The target is a hydrolase from Oxalobacteraceae.

Target sequence: MILFLDFDGVLHPYPLGRAGKPLAALPRLWQILDAVPELSVVISSTWREEYSLAELAGWLTAGGGERFAARFIGVTPIMDSPDDYVPGIRQREIEAWLAAHHAADQPYVIVDDMEAYFDVSCKHLYLVDAATGLTPADADRIVARCATLKRNAS

Starting minibinder sequence: RFLEEIAKSYSYEGGEFFRFVLALMIMGKLKTEENLKNAKKLVKKKFKDEKIAKAFIEDLEELYKDLN

Structure prediction before any mutation:
């Protein structure tokens, strides 16, 4: 089972004020990973354009989540270009990752704050309020969705 | 209005600067004057447009003062 993870507006509010704390919602991510031991993470954030998987996984697990480092298994391909507009670009990138890894039949959830990056009514999208990032209630709902996906895959 | 601020933050250079600053904060590399000096050097290397780099250096200075 795969969680496709955005950062900005998900792991911290967006915009983040200068006094704000980056990655303040990491405990919510770790709560999900604790509750769903079969869940692997693939990074879909624009942060993957500047930083390696190893760097990102290190930052996402620092300060109490180090046990989850192996759960971060990849990043989606970069298909965005300044010269090319692609409707639902992040959905295309995620689908390309699933195809390249022969995982199109695997259950997955997308956690993102930008509805415009996805097709209308994308059933895999858990839409996060960018003003808060992930809340404890969001973590509970994502865990419940993962449990439903696991039951339906049997 | 929130969307308008996001549009400004999502300009190519603005988005790169935002992520760069957050990475420095995550790594604890904005706590000393030596950290600030090194961060300013990296902005000059990363952003080739001198007007953009100058504006971002001013933003770094303001943020450093707010943090310390």
């Amino acid at each position: 089972m795969i969680l496709f993870l955005d950062f900005d507006g998900v792991l911290h509010p967006y915009p983040l004020g200068r006094a704000g704390k980056p990655l303040a919602a990491l405990p919510r991510l770790w709560q999900i990973l604790d509750a769903v031991p079969e869940l692997s993470v693939v990074i879909s954030s624009t942060w993957r354009e500047e930083y390696s998987l190893a760097e990102l996984a290190g930052w996402l697990t620092a300060g109490g989540g180090e046990r989850f480092a192996a759960r971060f298994i990849g990043v989606t391909p970069i298909m965005d270009s300044p010269d090319d507009y692609v409707p639902g670009i992040r959905q295309r990138e995620i689908e390309a990752w699933l195809a390249a890894h022969h995982a199109a039949d695997q259950p997955y959830v997308i956690v993102d704050d930008m509805e415009a990056y996805f097709d209308v009514s994308c059933k895999h999208l858990y839409l996060v309020d960018a003003a808060t990032g992930l809340t404890p209630a969001d973590a509970d709902r994502i865990v419940a969705r993962c449990a439903t996906l696991k039951r339906n895959a049997s | 209005r929130f969307l308008e601020e996001i549009a400004k933050s999502y300009s190519y250079e603005g988005g790169e600067f935002f992520r760069f600053v957050l990475a420095l904060m995550i790594m604890g590399k904005l706590k000393t004057e030596e950290n600030l000096k090194n961060a300013k050097k990296l902005v000059k290397k990363k952003f080739k447009d001198e007007k953009i780099a100058k504006a971002f250096i001013e933003d770094l200075e303001e943020l450093y003062k707010d943090l310390n």

Every structure and binding outcome described here is a computed prediction, not a measurement.

## Step 1: A23P

The A23P variant is predicted to underperform the starting design, our first incumbent, in binding the target. The binder's Ala23 sits in helix 2, nestled against the target's Trp47, Tyr51 and Trp59. With proline there, the binder can no longer be placed reliably on the target. Proline lacks the backbone NH that a helix uses for hydrogen bonding, so it probably distorts this stretch. Alanine stays.

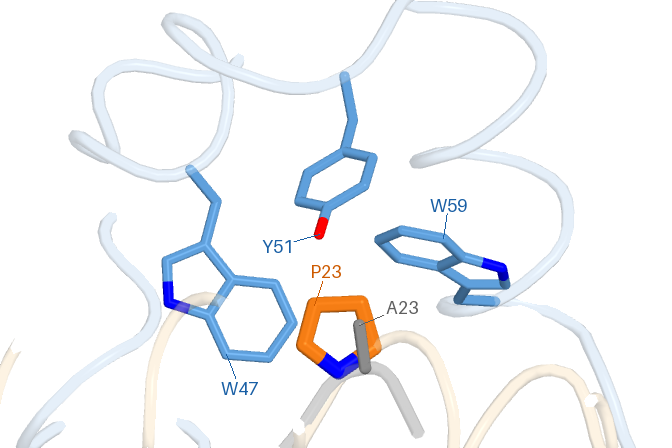
A23P beside the target's Trp47, Tyr51 and Trp59, with the old side chain in gray, the new one in orange and target residues in blue. The close-ups each come from a single predicted structure, whose polar contacts are dashed; the text follows the consensus of the predictions, so the two can differ.

## Step 2: S9F

Engineered into the incumbent, S9F leaves predicted binding about where it was. Position 9 lies in a binder loop, and neither serine nor phenylalanine keeps up a contact with the target. Elsewhere, the binder's Tyr12 comes to rest against the target's Pro82, to no evident benefit. The swap is not kept.

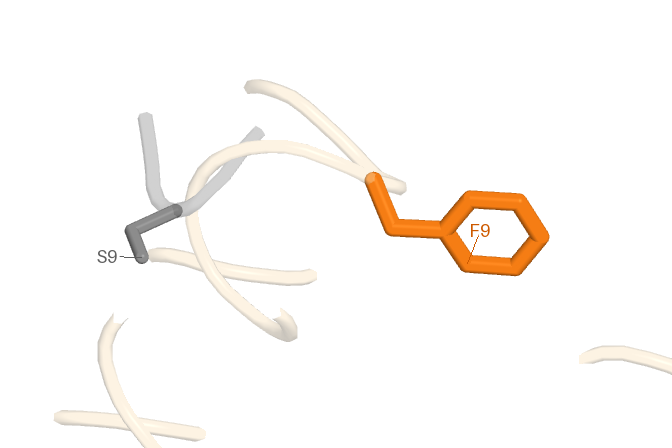
S9F, with the old binder overlaid on the new pose and no target residue near enough to draw.

## Step 3: F18Y

In the F18Y variant, predicted recognition of the target is greatly improved over the incumbent. The binder's Phe18, in helix 2, lies against the target's loop residues Asp8, Tyr14 and Leu16. Tyrosine keeps the contact with Tyr14 and trades the others for a hydrogen bond to the backbone of Leu16. Its added hydroxyl plausibly anchors the ring, since loops often leave backbone groups free to take a partner.

The surroundings shift too, and may contribute. The binder's Leu3 meets the target's Leu16, the binder's Arg19 replaces its Lys46 as salt-bridge partner to the target's Glu50, and the binder's Leu22 leaves the target's His12. This variant becomes the incumbent.

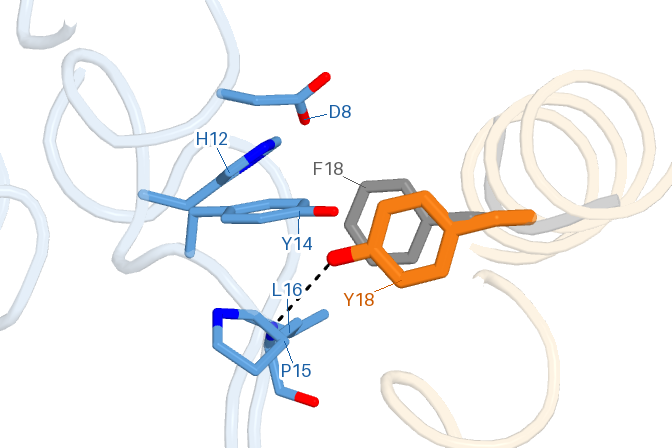
F18Y among the target's Asp8, His12, Tyr14, Pro15 and Leu16.

## Step 4: Y10K

Under Y10K, the binder's predicted affinity moves upward. The swap replaces an aromatic ring in a binder loop with a flexible, positively charged side chain. Neither residue has a lasting contact with the target, so the contacts do not explain the gain. Lys10 is carried forward alongside Tyr18.

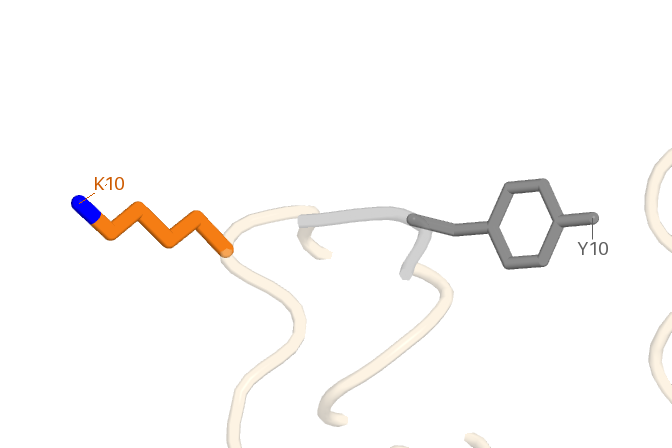
Y10K, with the old binder superimposed on the new pose and no target residue within drawing range.

## Step 5: R19N

The R19N variant's modelled binding falls far short of the incumbent's. The binder's Arg19, in helix 2, does double duty: it lies along the target's Thr46 and Trp47 and forms a salt bridge with Glu50. Asparagine is much shorter and uncharged, and the variant yields no dependable arrangement of the complex. Losing both reach and charge is the likely cause, and arginine is retained.

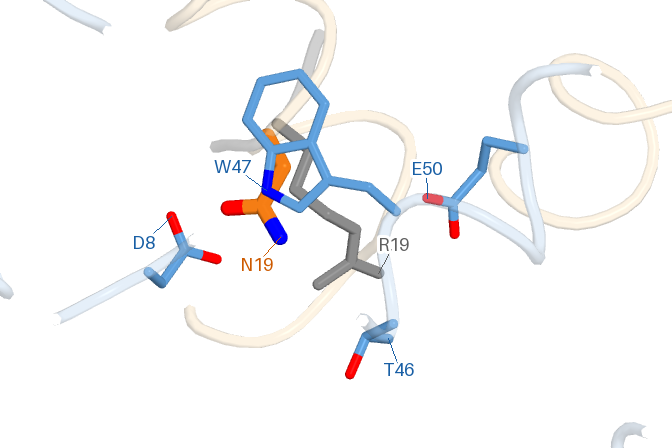
R19N overlaid on the earlier design's pose, near the target's Asp8, Thr46, Trp47 and Glu50.

## Step 6: M25A

Introducing M25A into the incumbent is predicted to loosen binding sharply. The binder's Met25, also in helix 2, leans on the target's Pro22. Once it is trimmed to alanine, the binder's position on the target becomes uncertain. This modest-looking nonpolar contact seems to matter a great deal, and a methyl group is presumably too short to supply it. The swap is dropped.

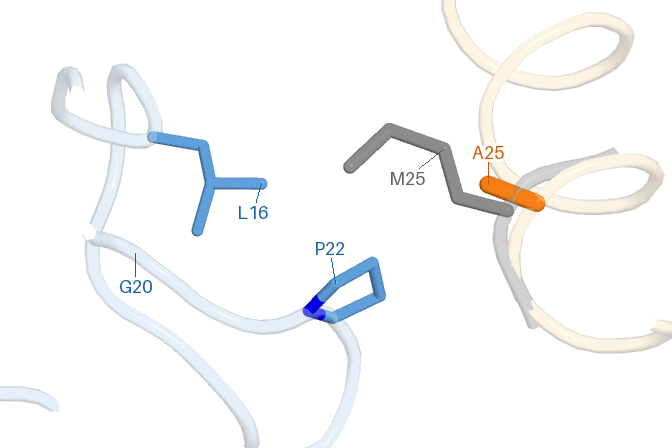
M25A near the target's Leu16, Gly20 and Pro22.

## Step 7: E16R

With E16R, computed recognition of the target is about equal to the incumbent's. The binder's Glu16, in helix 2, sits against the target's Glu50, bringing negative charges close together. Arginine keeps the contact and turns it into a salt bridge. That looks attractive on paper, but Glu50 already has a partner in the binder's Arg19, and another may add little. Glu16 stays.

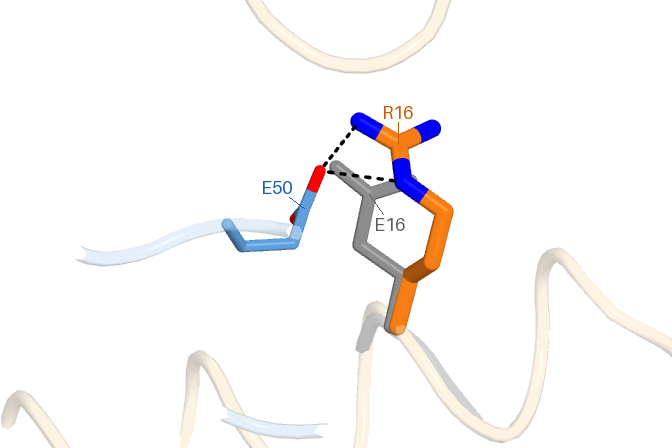
E16R next to the target's Glu50.

## Step 8: R1E

Under R1E, predicted affinity hardly moves. Arg1, at the binder's N-terminus, only grazes the target's Arg18, whereas glutamate settles against it and forms a salt bridge. The binder's Tyr12 also gains a hydrogen bond to the target's Glu49. Polar pairs must compete with water, which may be why these bring no clear advantage. The incumbent is unchanged.

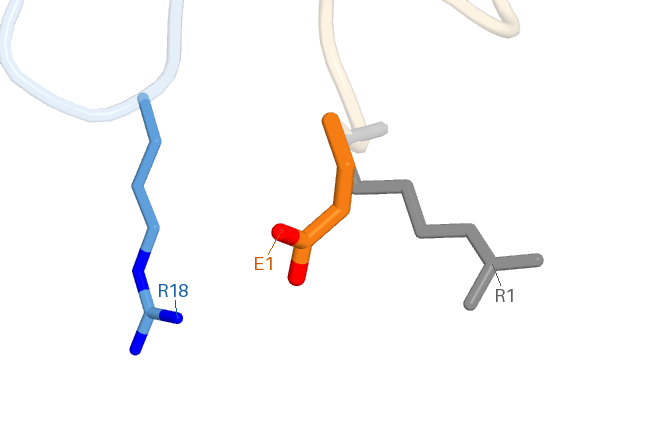
R1E next to the target's Arg18.

## Step 9: I26E

The I26E variant is expected to underperform the incumbent by a wide margin. The binder's Ile26, in helix 2, fits against a hydrophobic patch made of the target's Pro22, Leu23, Trp47 and Trp59. With glutamate, no trustworthy bound structure emerges. Burying a carboxylate here would mean stripping away its water with no opposite charge to compensate, a likely reason for the drop. Isoleucine stays.

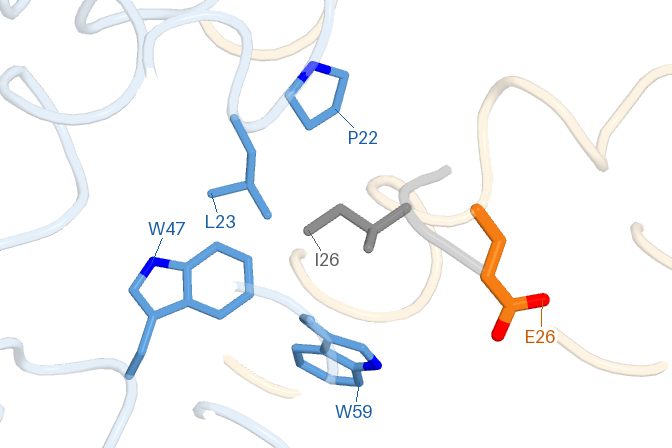
I26E placed on the earlier design's pose, among the target's Pro22, Leu23, Trp47 and Trp59.

## Step 10: R1F/L63I

Built into the incumbent, R1F/L63I tightens predicted binding. Where the binder's Arg1 merely brushes the target's Arg18, phenylalanine lies against both Gly17 and Arg18. A flat ring suits the exposed backbone of a glycine and the face of an arginine, and it removes a like charge as well.

Binder position 63, in helix 4, has no persistent target contact as either leucine or isoleucine. The visible change is thus at position 1, but neither swap is tested alone, so the credit belongs to the pair. Both enter the new incumbent.

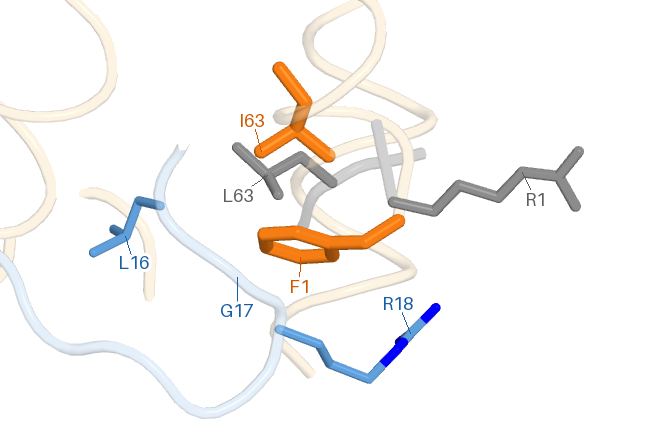
R1F/L63I, shown with the target's Leu16, Gly17 and Arg18.

## Step 11: F20N/L22V

In the F20N/L22V variant, modelled recognition is far poorer than in the incumbent. Both swaps fall in binder helix 2. Phe20 hardly reaches the target's Tyr51, while asparagine makes a hydrogen bond to it. Valine at position 22 touches the same target residues as leucine, namely Leu16, Pro22 and Trp47, and the binder's Ala23 picks up contact with Trp47.

These contacts do not account for so large a loss. Valine may fill the space less well, and both new residues are less comfortable in a helix than the old ones, but their effects cannot be separated. Neither is kept.

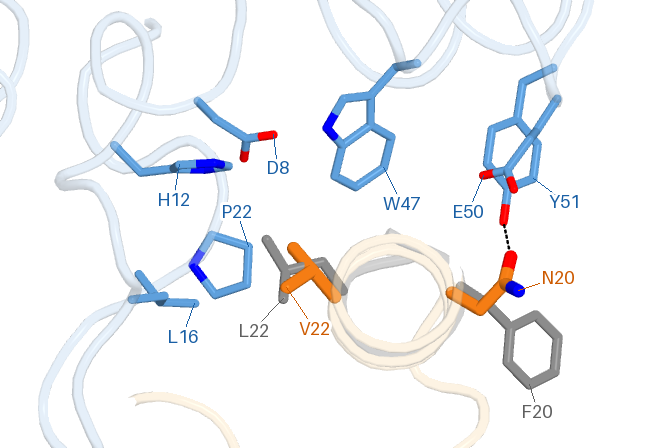
F20N/L22V with target residues including Leu16, Pro22, Trp47 and Tyr51.

## Step 12: I26F

Under I26F, computed affinity stays roughly level. Like isoleucine, the binder's new phenylalanine touches the target's Pro22, Leu23 and Trp59. It gives up Trp47 and reaches the target's Leu26 and Ala62 instead, while the binder's Ala23 loses touch with the target's Tyr51. The patch appears to accept a larger hydrophobic group, with gains and losses about cancelling. The incumbent keeps Ile26.

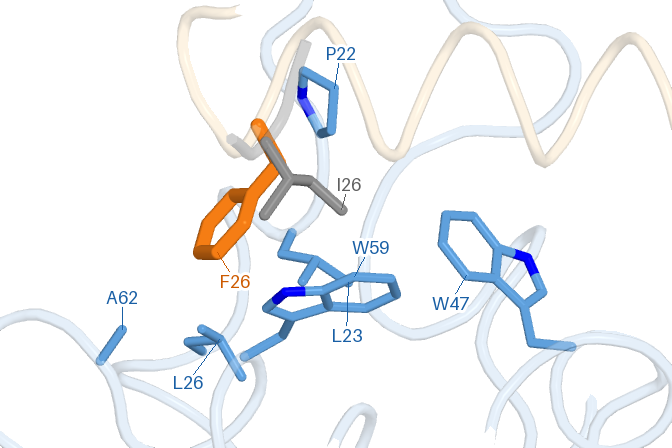
I26F among the target's Pro22, Leu23, Leu26, Trp47, Trp59 and Ala62.

## Step 13: A7V/M25F

The A7V/M25F variant's predicted binding trails far behind the incumbent's. The binder's Ala7, in helix 1, touches the target's Tyr14 and makes a backbone hydrogen bond with it. Valine contacts both Tyr14 and its neighbor Pro15 but lacks that bond. At binder position 25, phenylalanine still meets the target's Pro22, while the binder's Leu22 comes away from the target's Leu16. Either larger side chain could be disturbing the fit, and this step alone cannot say which. Both are set aside.

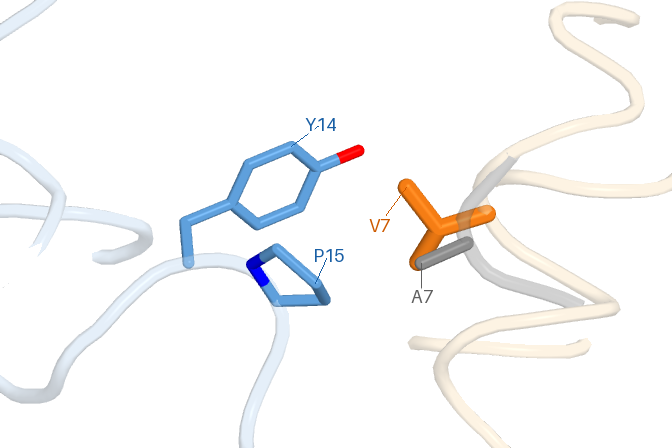
A7V beside the target's Tyr14 and Pro15.

## Step 14: A23S/I26N

Adding A23S/I26N to the incumbent greatly loosens binding in the prediction. Beforehand, the binder's Ala23 touches the target's Tyr51 and Trp59, and its Ile26 covers the adjoining hydrophobic patch. Afterward, the complex has no well-defined arrangement. Both swaps put polar groups on a nonpolar face of helix 2, which probably explains the loss, although the share of each is unknown. Neither goes forward.

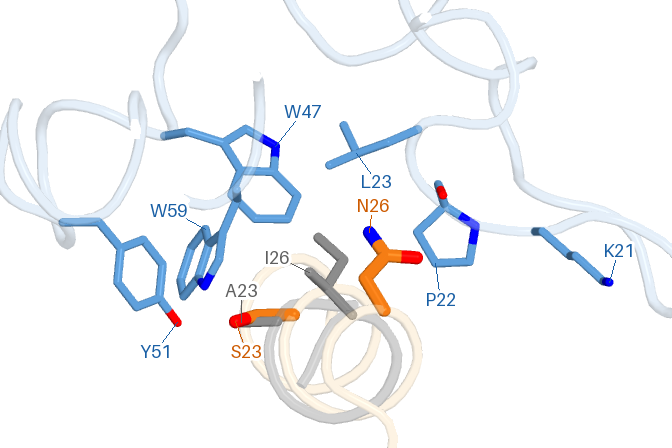
A23S/I26N overlaid on the earlier design's pose, with the target's Lys21, Pro22, Leu23, Trp47, Tyr51 and Trp59.

## Step 15: F1S/A23L

The F1S/A23L variant is predicted to recognize the target less well than the incumbent does. Serine at binder position 1 still touches the target's Arg18 but misses Gly17. Leucine at binder position 23 keeps alanine's partners, the target's Tyr51 and Trp59, yet the binder's Ile26 and Met27 both lose contact with that tryptophan. The bulkier leucine may be holding its neighbors off the surface, and the missing ring at position 1 may cost something too. The incumbent stands.

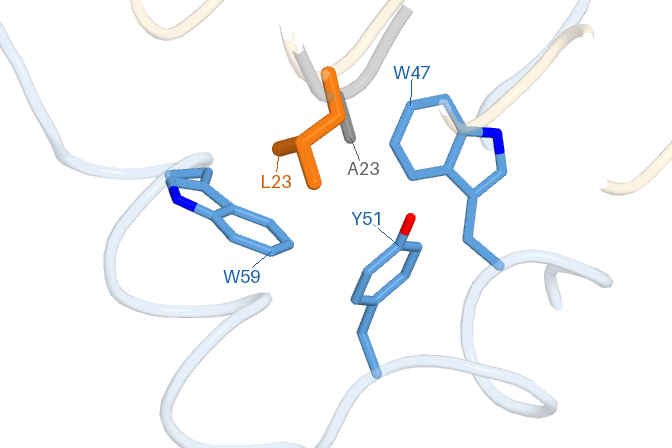
A23L against the target's Trp47, Tyr51 and Trp59.

## Step 16: I26S

Under I26S, expected affinity moves steeply downward. The binder's Ile26 spans the target's Pro22, Leu23, Trp47 and Trp59, but with serine the binder finds no convincing position. Serine is neutral, so a charge like that in step 9 is not needed to upset this site. Since phenylalanine is tolerated, the simplest reading is that the patch needs substantial hydrophobic cover. Ile26 remains.

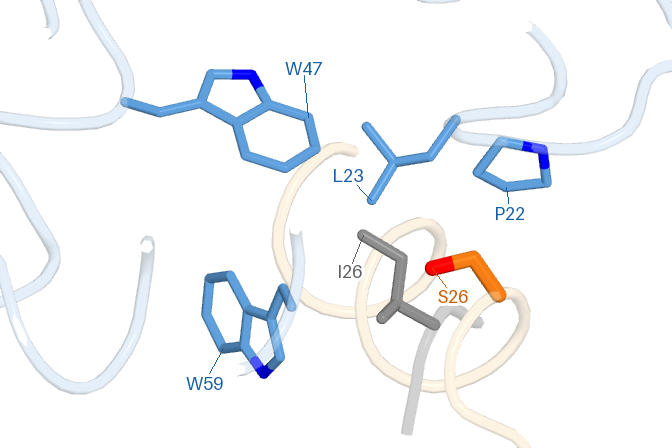
I26S with the target's Pro22, Leu23, Trp47 and Trp59.

## Step 17: L3Y/A23I

In computed binding, the L3Y/A23I variant heavily underperforms the incumbent. The binder's Leu3, in helix 1, just skims the target's Leu16, whereas tyrosine rests against both Leu16 and Arg18. Isoleucine at binder position 23 adds the target's Trp47 to alanine's contacts with Tyr51 and Trp59.

Other binder residues lose their hold, however: Phe1 parts from the target's Gly17, Arg19 loses its hydrogen bond to the target's Thr46, and Leu22 separates from the target's Leu16. Extra bulk at one or both sites may gain local contact at the expense of the overall fit. The pair is discarded.

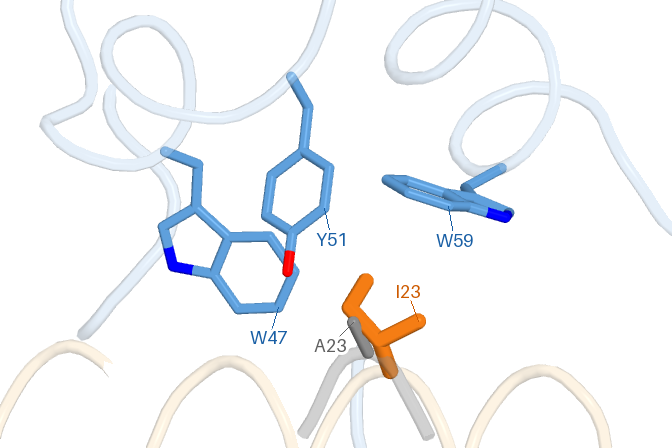
A23I against the target's Trp47, Tyr51 and Trp59.

## Step 18: M25F

Engineered into the incumbent on its own, M25F is predicted to weaken binding severely. The ring touches the target's Pro22, as methionine does, but the binder's Phe1 slips off the target's Gly17 and its Glu16 no longer rests against the target's Glu50. This swap could therefore account for the loss in step 13, leaving the effect of A7V unknown. With alanine and phenylalanine both faring poorly, the site seems to favor methionine's mix of length and flexibility. Met25 stays.

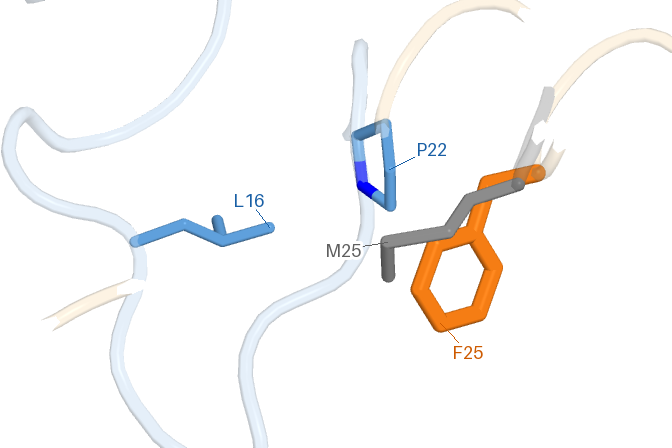
M25F near the target's Leu16 and Pro22.

## The resulting design

The best design overall is the incumbent from step 10, which carries R1F/Y10K/F18Y/L63I. It is predicted to bind far better than the starting design, and its interface is modelled with confidence.

Final sequence: FFLEEIAKSKSYEGGEFYRFVLALMIMGKLKTEENLKNAKKLVKKKFKDEKIAKAFIEDLEEIYKDLN

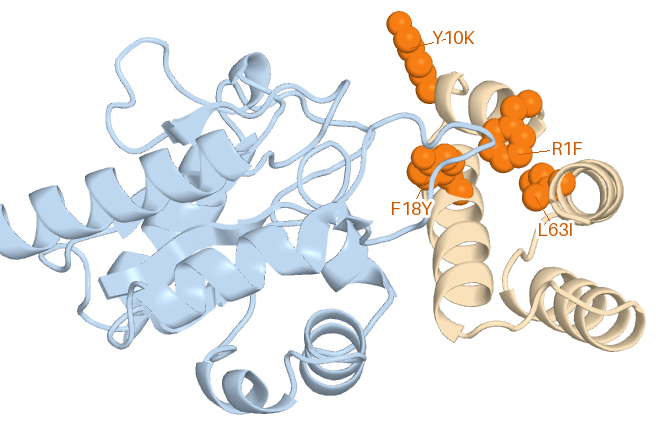
The whole final complex, with the target in pale blue, the binder in pale orange and the side chains that differ from the start as orange spheres.

## What this target wants from a binder

The predictions favor an interface carried by binder helix 2, with a nonpolar face turned toward the target's Pro22, Leu23, Trp47, Tyr51 and Trp59. On that face, position 26 needs a sizable hydrophobic residue such as isoleucine or phenylalanine, and position 25 does best with methionine among the residues tried. The binder's Leu22, Ala23 and Met27 complete the surface. Leucine at 22 and a small alanine at 23 look safest, though apart from proline at 23 their replacements appear only in paired swaps.

Beside this core, the predictions favor side chains that combine close packing with a polar anchor: tyrosine at binder position 18 to reach the backbone of the target's Leu16, and arginine at 19 to engage the target's Thr46, Trp47 and Glu50. The binder's Phe1, lying over the target's Gly17 and Arg18, is favored together with Ile63 in helix 4. The binder's Lys10 helps for reasons the contacts do not reveal.

The changes to avoid in the binder are polar or charged residues at 26, a short neutral residue at 19, proline at 23, and either a tiny side chain or a rigid ring at 25. Added bulk at 23 also deserves caution. New salt bridges from positions 1 and 16 are tolerated, but they bring no clear predicted gain.